The starting design is a 72-residue minibinder with two helices joined by an acidic loop, and modelling finds no reliable way to seat it on its target. That target is a polymerase beta nucleotidyltransferase domain-containing protein from a Nitrososphaeria archaeon, possibly just one domain of it.

Target sequence: MIEESRRKTKILSVHEKREIIKLLKEAFNNIDEVSLAIIHGGFIECRVFRDIDIALYLSCVPLREDVLEEVREALEKKLDIAIDIQILNYAPPRFIVKALKNGLIIVEKVPGFRGILFIHALEELNRLKRPRNIKLI

Starting binder sequence: SDEYEQMFRINKRRIRRLLKYIKELKKNKDDDDDDDEDILAFLIELLAEQLAILAELERQIERERRRRRRRR

Here is the predicted structure of the unmutated complex.
Amino acid sequence: MIEESRRKTKILSVHEKREIIKLLKEAFNNIDEVSLAIIHGGFIECRVFRDIDIALYLSCVPLREDVLEEVREALEKKLDIAIDIQILNYAPPRFIVKALKNGLIIVEKVPGFRGILFIHALEELNRLKRPRNIKLI
Amino acid sequence: SDEYEQMFRINKRRIRRLLKYIKELKKNKDDDDDDDEDILAFLIELLAEQLAILAELERQIERERRRRRRRR
Repeated sequence: MIEESRRKTKILSVHEKREIIKLLKEAFNNIDEVSLAIIHGGFIECRVFRDIDIALYLSCVPLREDVLEEVREALEKKLDIAIDIQILNYAPPRFIVKALKNGLIIVEKVPGFRGILFIHALEELNRLKRPRNIKLI
Repeated sequence: SDEYEQMFRINKRRIRRLLKYIKELKKNKDDDDDDDEDILAFLIELLAEQLAILAELERQIERERRRRRRRR
């Protein structure tokens, strides 16, 4: 019931989206394990959307699931918008390339890391020859 | 200090790697592949970011050298 209303079609002004982005940036920046956070999908790309997609890169895996679930639930309650979280550490390279290319970076705690992640994902996707045993972090 | 110098070397390697992949993409670019144009534009954006980081590191290293000279 409440989850269904949070996924209803939405249209927000630029100002409303900006305020939501500011809140999301603060929330994920305050989680020590989050080294990179990207808003992607319909919220960024379209005027009409139903949810907010957030891709995270974590400094250590596995993350305690309760930490992310607590933040997700609190944000959903505050915004009345469904929040979907994807973990880039386990994501296919095609997803990583698209999220970085088309998304909005709201947290990047290691300067320039998004570039290293993008090149590595692109190499795995078959654009360039892939070096073996690459460490990302 | 030594931390800024190490970060500078790391960032120079990142810039070299970005330049290599930009060159390879331009060499192998298919004029009909719009994904190649989008990827190239994004790589150039990443290069600009890394150059800005390198410039800031250079400023930090120079400030540290000036501080050391004044103390001597």

All structures and effects described here are computed, not measured by experiment. Each variant carries one or more replacements in the binder and is compared with the incumbent, the best design so far.

Changing aspartate 38 to lysine, in the second helix, weakens predicted affinity. The replacement reverses a charge, but neither design has a dependable binding mode, so no contact explains the loss.

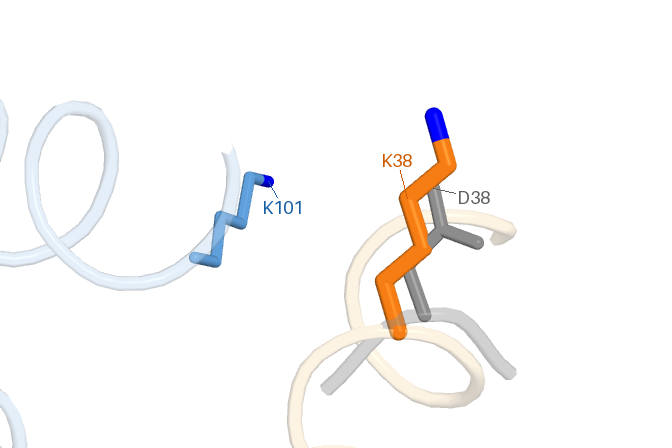
Binder aspartate 38 to lysine is shown with target Lys101, with the old side chain gray, the new one orange and the target's residues blue. Throughout, dashed lines are the polar contacts of just the one model drawn; the text goes by what most predictions agree on, which may be fewer bonds.

Phenylalanine 42 to glutamine, also in the second helix, appears in the model to impair binding. A polar amide offers less surface for hydrophobic packing than an aromatic ring, although with the binder still unplaced this is only a possible cause.

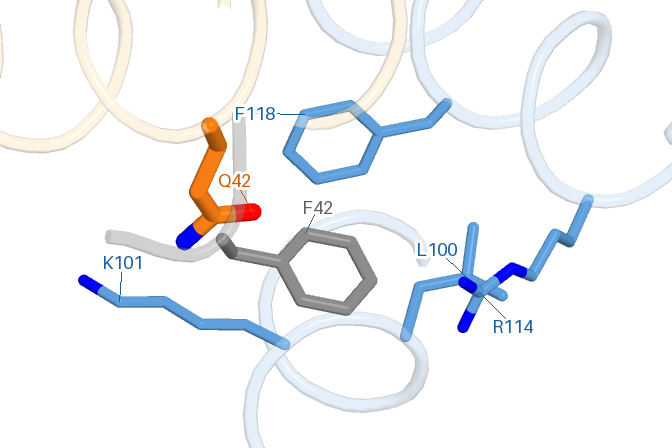
Binder phenylalanine 42 to glutamine is shown with target Leu100, Lys101, Arg114 and Phe118.

For aspartate 36 to asparagine, the computed effect on binding is flat. Removing this charge from the second helix leaves the binder's position as uncertain as before.

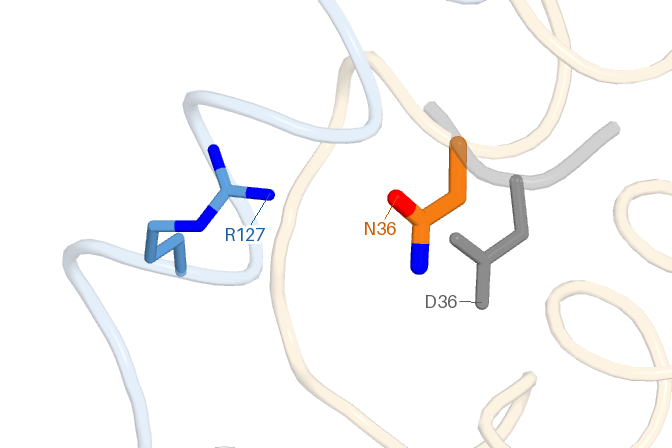
Binder aspartate 36 to asparagine is shown with target Arg127.

Aspartate 38 to histidine with glutamate 49 to arginine is predicted to weaken binding. The pair makes the second helix less acidic, but there is no settled complex in which to judge either replacement. The starting design remains the incumbent.

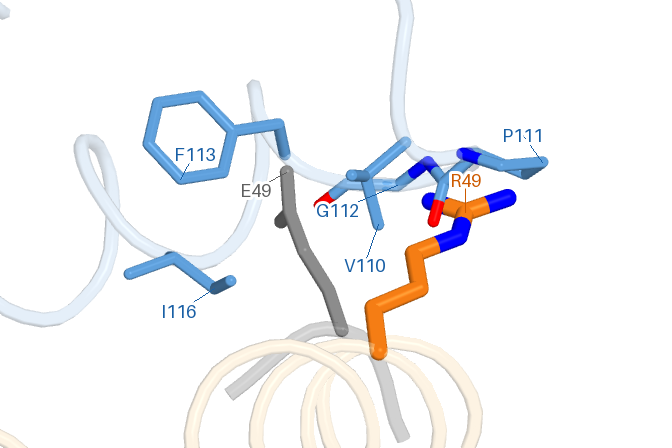
Binder glutamate 49 to arginine is shown with target Val110, Pro111, Gly112, Phe113 and Ile116, with the old binder laid onto the new pose.

Arginine 14 to tyrosine, in the first helix, improves predicted affinity, and this variant becomes the incumbent. The binder now takes up a definite position, with its Tyr14 resting against target Ile116. A fairly rigid ring plausibly suits that nonpolar side chain better than a flexible, charged arginine does.

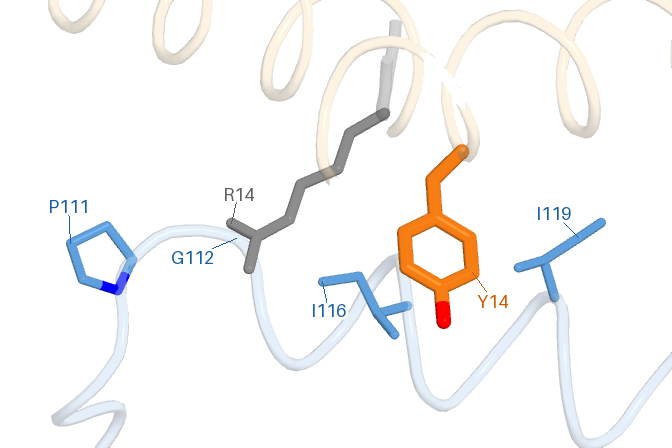
Binder arginine 14 to tyrosine is shown with target Pro111, Gly112, Ile116 and Ile119.

Isoleucine 39 to threonine, phenylalanine 42 to threonine and isoleucine 53 to methionine together appear to impair modelled binding. In the incumbent, these second-helix residues all touch the target: Ile39 meets its Leu122, Phe42 its Leu100, Lys101 and Phe118, and Ile53 its Pro111. The variant loses its defined placement. Small polar threonines probably cover this largely hydrophobic surface poorly, though the three effects cannot be separated.

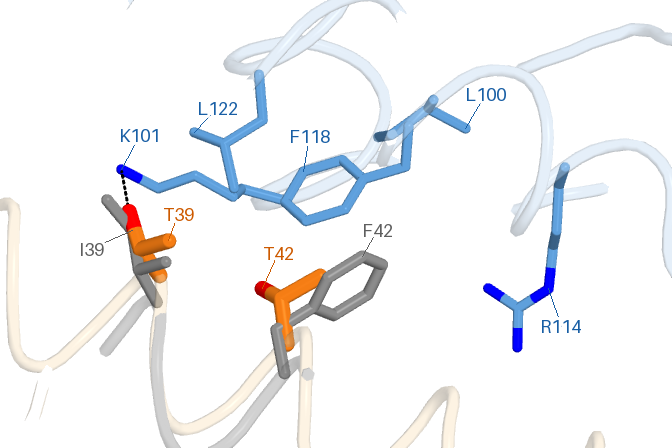
Binder phenylalanine 42 to threonine and isoleucine 39 to threonine are shown with target Leu100, Lys101, Arg114, Phe118 and Leu122.

Isoleucine 53 to valine, taken alone, is negative for computed binding. Valine is one carbon smaller but still packs against target Pro111, so the contacts do not account for the decline.

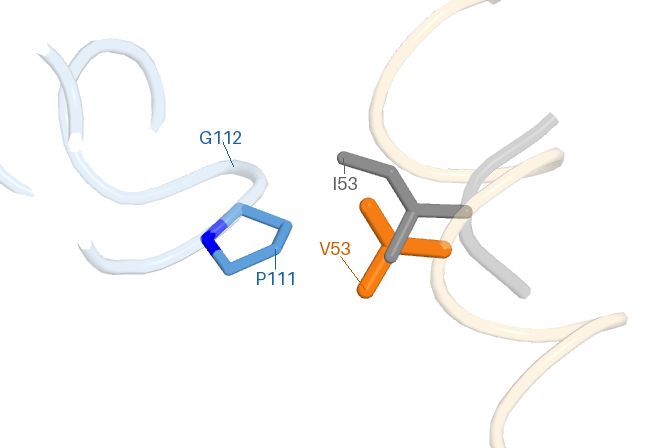
Binder isoleucine 53 to valine is shown with target Pro111 and Gly112.

Leucine 18 to phenylalanine, lysine 20 to arginine and aspartate 36 to glutamate are together predicted to strengthen binding greatly, and all three pass into the incumbent. In the first helix, Leu18 only grazes target Ile119, whereas Phe18 lies against both Ile119 and Gly115. Glycine has no side chain and leaves room that a broad ring can fill. Nearby, binder Tyr14 gains packing against target His120, and both Tyr14 and binder Arg17 now hydrogen-bond to that histidine.

Binder positions 20 and 36 make no lasting target contact before or after. The ring therefore offers the most visible explanation, but this variant does not isolate it.

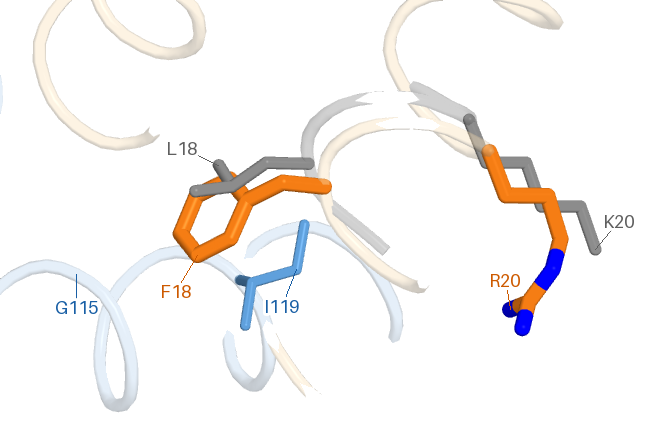
Binder leucine 18 to phenylalanine and lysine 20 to arginine are shown with target Gly115 and Ile119.

Phenylalanine 18 to valine, asparagine 28 to tyrosine and glutamate 45 to alanine sharply weaken predicted affinity. The model can no longer place the binder. The ring over target Gly115 and Ile119 is gone, as is the carboxylate with which binder Glu45, in the second helix, forms a salt bridge to target Arg114. Either loss could matter, while binder Asn28 has no steady contact to lose.

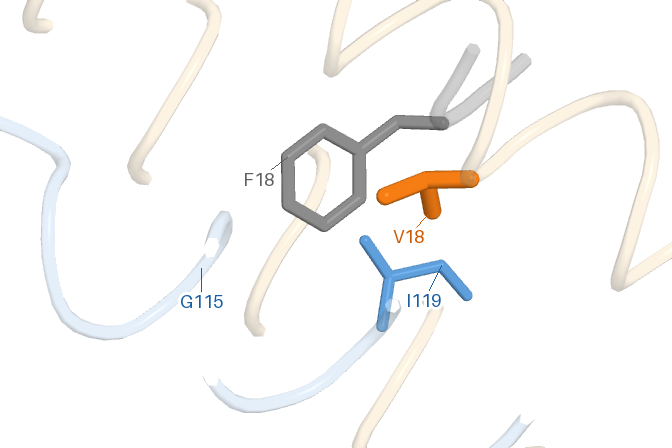
Binder phenylalanine 18 to valine is shown with target Gly115 and Ile119.

Arginine 17 to aspartate, phenylalanine 42 to histidine and leucine 43 to phenylalanine appear to impair modelled binding severely. Again no clear binding mode survives. In the incumbent, binder Arg17 hydrogen-bonds to target His120 and pairs with target Glu123, which an aspartate would tend to repel. Histidine is more polar than the ring it replaces against target Leu100, Lys101 and Phe118. Binder Leu43 packs against target Phe118 and Leu122, where a larger residue might crowd the interface.

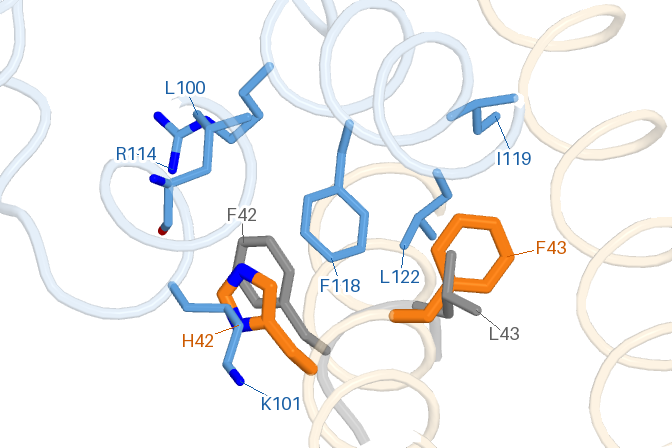
Binder leucine 43 to phenylalanine and phenylalanine 42 to histidine are shown with target Leu100, Lys101, Arg114, Phe118, Ile119 and Leu122.

Aspartate 38 to glutamate leaves computed binding about level, and is not kept. The longer acid turns simple packing against target Lys101 into a salt bridge, but binder Arg17 loses its hydrogen bond to target His120. The gain and loss may offset each other.

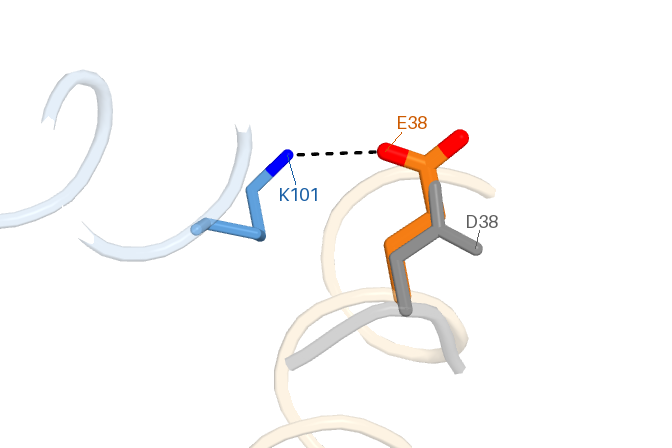
Binder aspartate 38 to glutamate is shown with target Lys101.

Tyrosine 21 to alanine with aspartate 35 to glutamate is predicted to strengthen binding, and both are carried forward. In the first helix, Tyr21 contacts target Ile119, Leu122, Glu123 and Asn126, while Ala21 merely brushes Ile119 and Leu122. Binder Ile53 also loses touch with target Pro111, and position 35 has no steady contact in either design.

Less contact thus accompanies a better prediction, which the contacts alone cannot explain. The tyrosine may fit awkwardly, or the helices may benefit because alanine and glutamate favor helical structure more than the residues they replace.

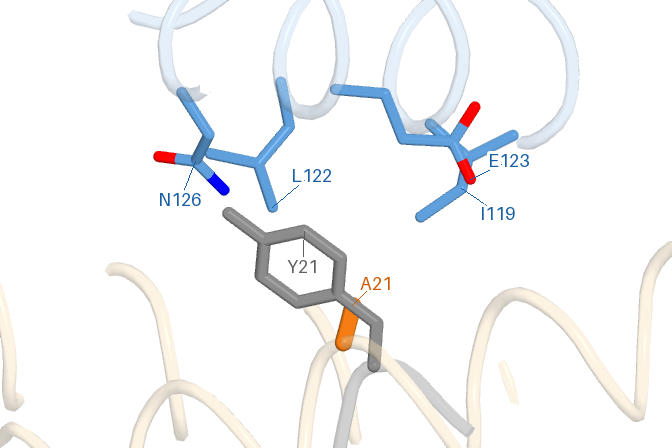
Binder tyrosine 21 to alanine is shown with target Ile119, Leu122, Glu123 and Asn126.

Leucine 46 to tyrosine, in the second helix, greatly weakens predicted affinity. Leucine nestles against target Arg114, Gly115 and Phe118, but tyrosine keeps only Phe118, and the binder shifts. Binder Tyr14 separates from target His120, and binder Phe18 leaves target Gly115. New contacts from the first helix to target Ile119, Leu122 and Asn126 do not compensate. The likely reading is that tyrosine is too bulky for this space.

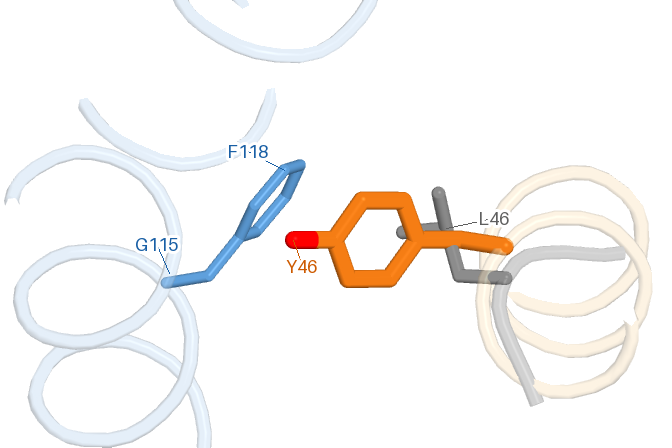
Binder leucine 46 to tyrosine is shown with target Gly115 and Phe118, with the old binder laid onto the new pose.

Leucine 19 to glutamate with leucine 43 to serine appears to have little effect on modelled binding, and the incumbent stands. Binder position 19 has no steady partner either way. Ser43 hardly reaches target Phe118 and Leu122, against which the leucine packs, but binder Phe18 gains contact with Phe118 and may make up some of the difference.

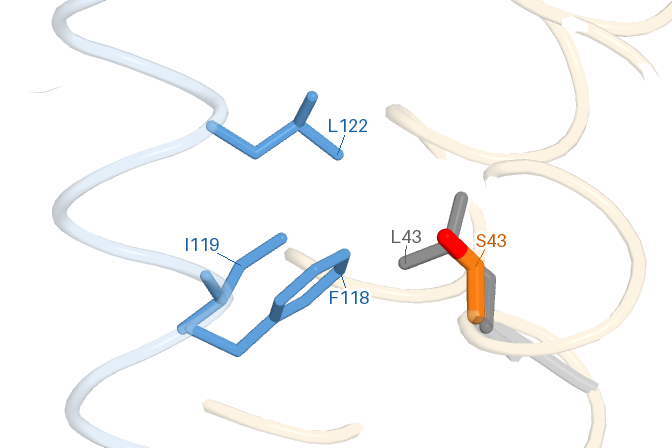
Binder leucine 43 to serine is shown with target Phe118, Ile119 and Leu122.

Isoleucine 10 to alanine with aspartate 32 to leucine is flat for computed binding, so neither is retained. These positions, in the first helix and the loop, do not hold on to the target in either design. Elsewhere, binder Arg17 gains packing on target Ile119 and binder Ile53 returns to target Pro111, while binder Tyr14 packs less against target His120.

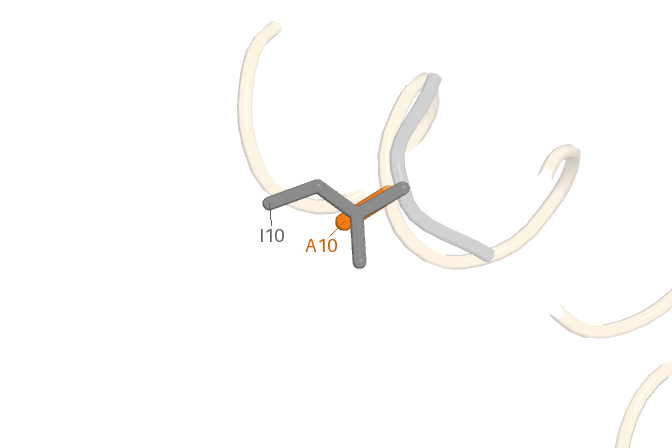
Binder isoleucine 10 to alanine is shown with no target residue close enough to draw.

Phenylalanine 18 to valine, alanine 21 to leucine and isoleucine 39 to valine are predicted to weaken binding greatly. Binder Val18 keeps target Ile119 but no longer covers Gly115, and binder Tyr14 and Arg17 both lose their hold on target His120. Yet binder Leu21 packs against target Ile119, Leu122 and Glu123, and binder Val39 adds target Phe118 to the contacts with Lys101 and Leu122. The pattern fits a preference for a large residue at 18 and a small one at 21, without proving either.

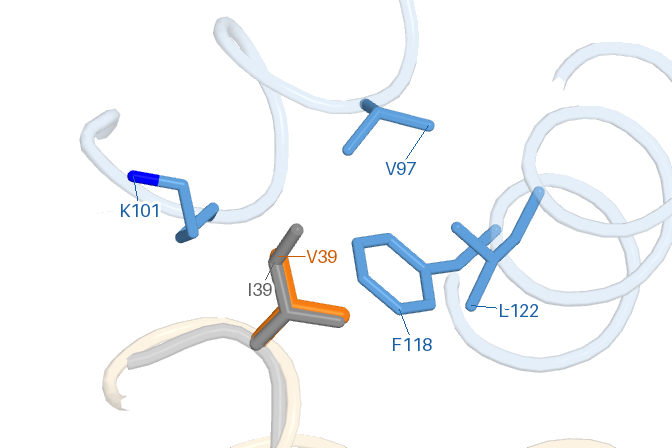
Binder isoleucine 39 to valine is shown with target Val97, Lys101, Phe118 and Leu122.

Tyrosine 14 to leucine, phenylalanine 42 to glutamate and glutamate 49 to glutamine weaken predicted affinity. Binder Leu14 keeps target Ile116 but gives up Ile119 and His120, having no hydroxyl for a hydrogen bond. Binder Arg17 also loses its bond to His120, although it gains packing on Ile119. Binder Glu42 retains target Lys101 and Phe118 but loses Leu100. In the second helix, Gln49 removes a like-charge approach to target Glu108, at the price of reducing a salt bridge with target Arg114 to a hydrogen bond. Any relief is evidently outweighed.

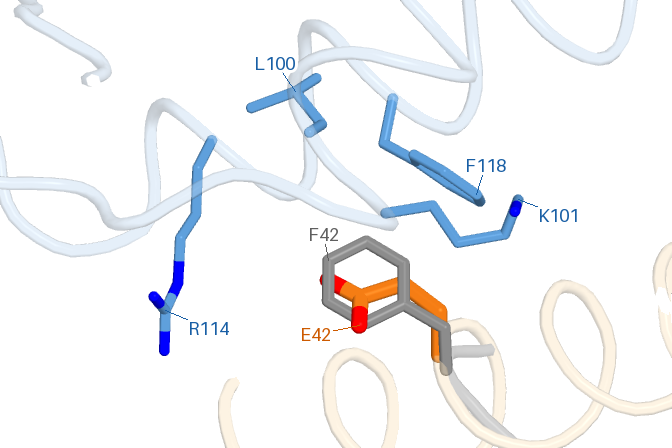
Binder phenylalanine 42 to glutamate is shown with target Leu100, Lys101, Arg114 and Phe118.

The best design overall carries arginine 14 to tyrosine, leucine 18 to phenylalanine, lysine 20 to arginine, tyrosine 21 to alanine, aspartate 35 to glutamate and aspartate 36 to glutamate. It is predicted to bind far better than the starting design, through a confidently modelled interface.

Final binder sequence: SDEYEQMFRINKRYIRRFLRAIKELKKNKDDDDDEEEDILAFLIELLAEQLAILAELERQIERERRRRRRRR

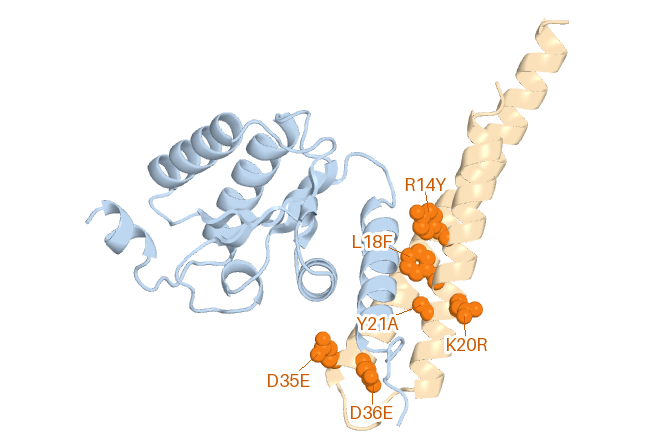
The whole final complex is shown with the target pale blue, the binder pale orange and the side chains that differ from the start as orange spheres.

The predictions favor a binder that lays both helices against the target's helical surface from Arg114 to Glu123. On the first helix, they favor tyrosine at 14, which covers target Ile116 and Ile119 and hydrogen-bonds to His120, and phenylalanine at 18 over target Gly115 and Ile119. Arginine at 17 complements target His120 and Glu123, and a small residue appears to suit 21. Of these choices, only Tyr14 is tested alone.

On the second helix, they favor leucine at 46 against target Arg114, Gly115 and Phe118, phenylalanine at 42 against target Leu100, Lys101 and Phe118, and isoleucine at 39 against target Lys101 and Leu122. Position 43 is more forgiving of a smaller side chain. Around this core, either acid serves at 38 beside target Lys101, glutamates at 45 and 49 pair with target Arg114, and binder Gln50 hydrogen-bonds to the backbone of target Gly112.

The predictions argue against tyrosine at 46, polar replacements at 42, lysine at 38 and valine at 53. On the weaker evidence of combined replacements, they also argue against shrinking 18 or reversing the charge at 17. Added contacts do not help reliably, and those that come at the expense of the hydrogen bonds to target His120 are best avoided.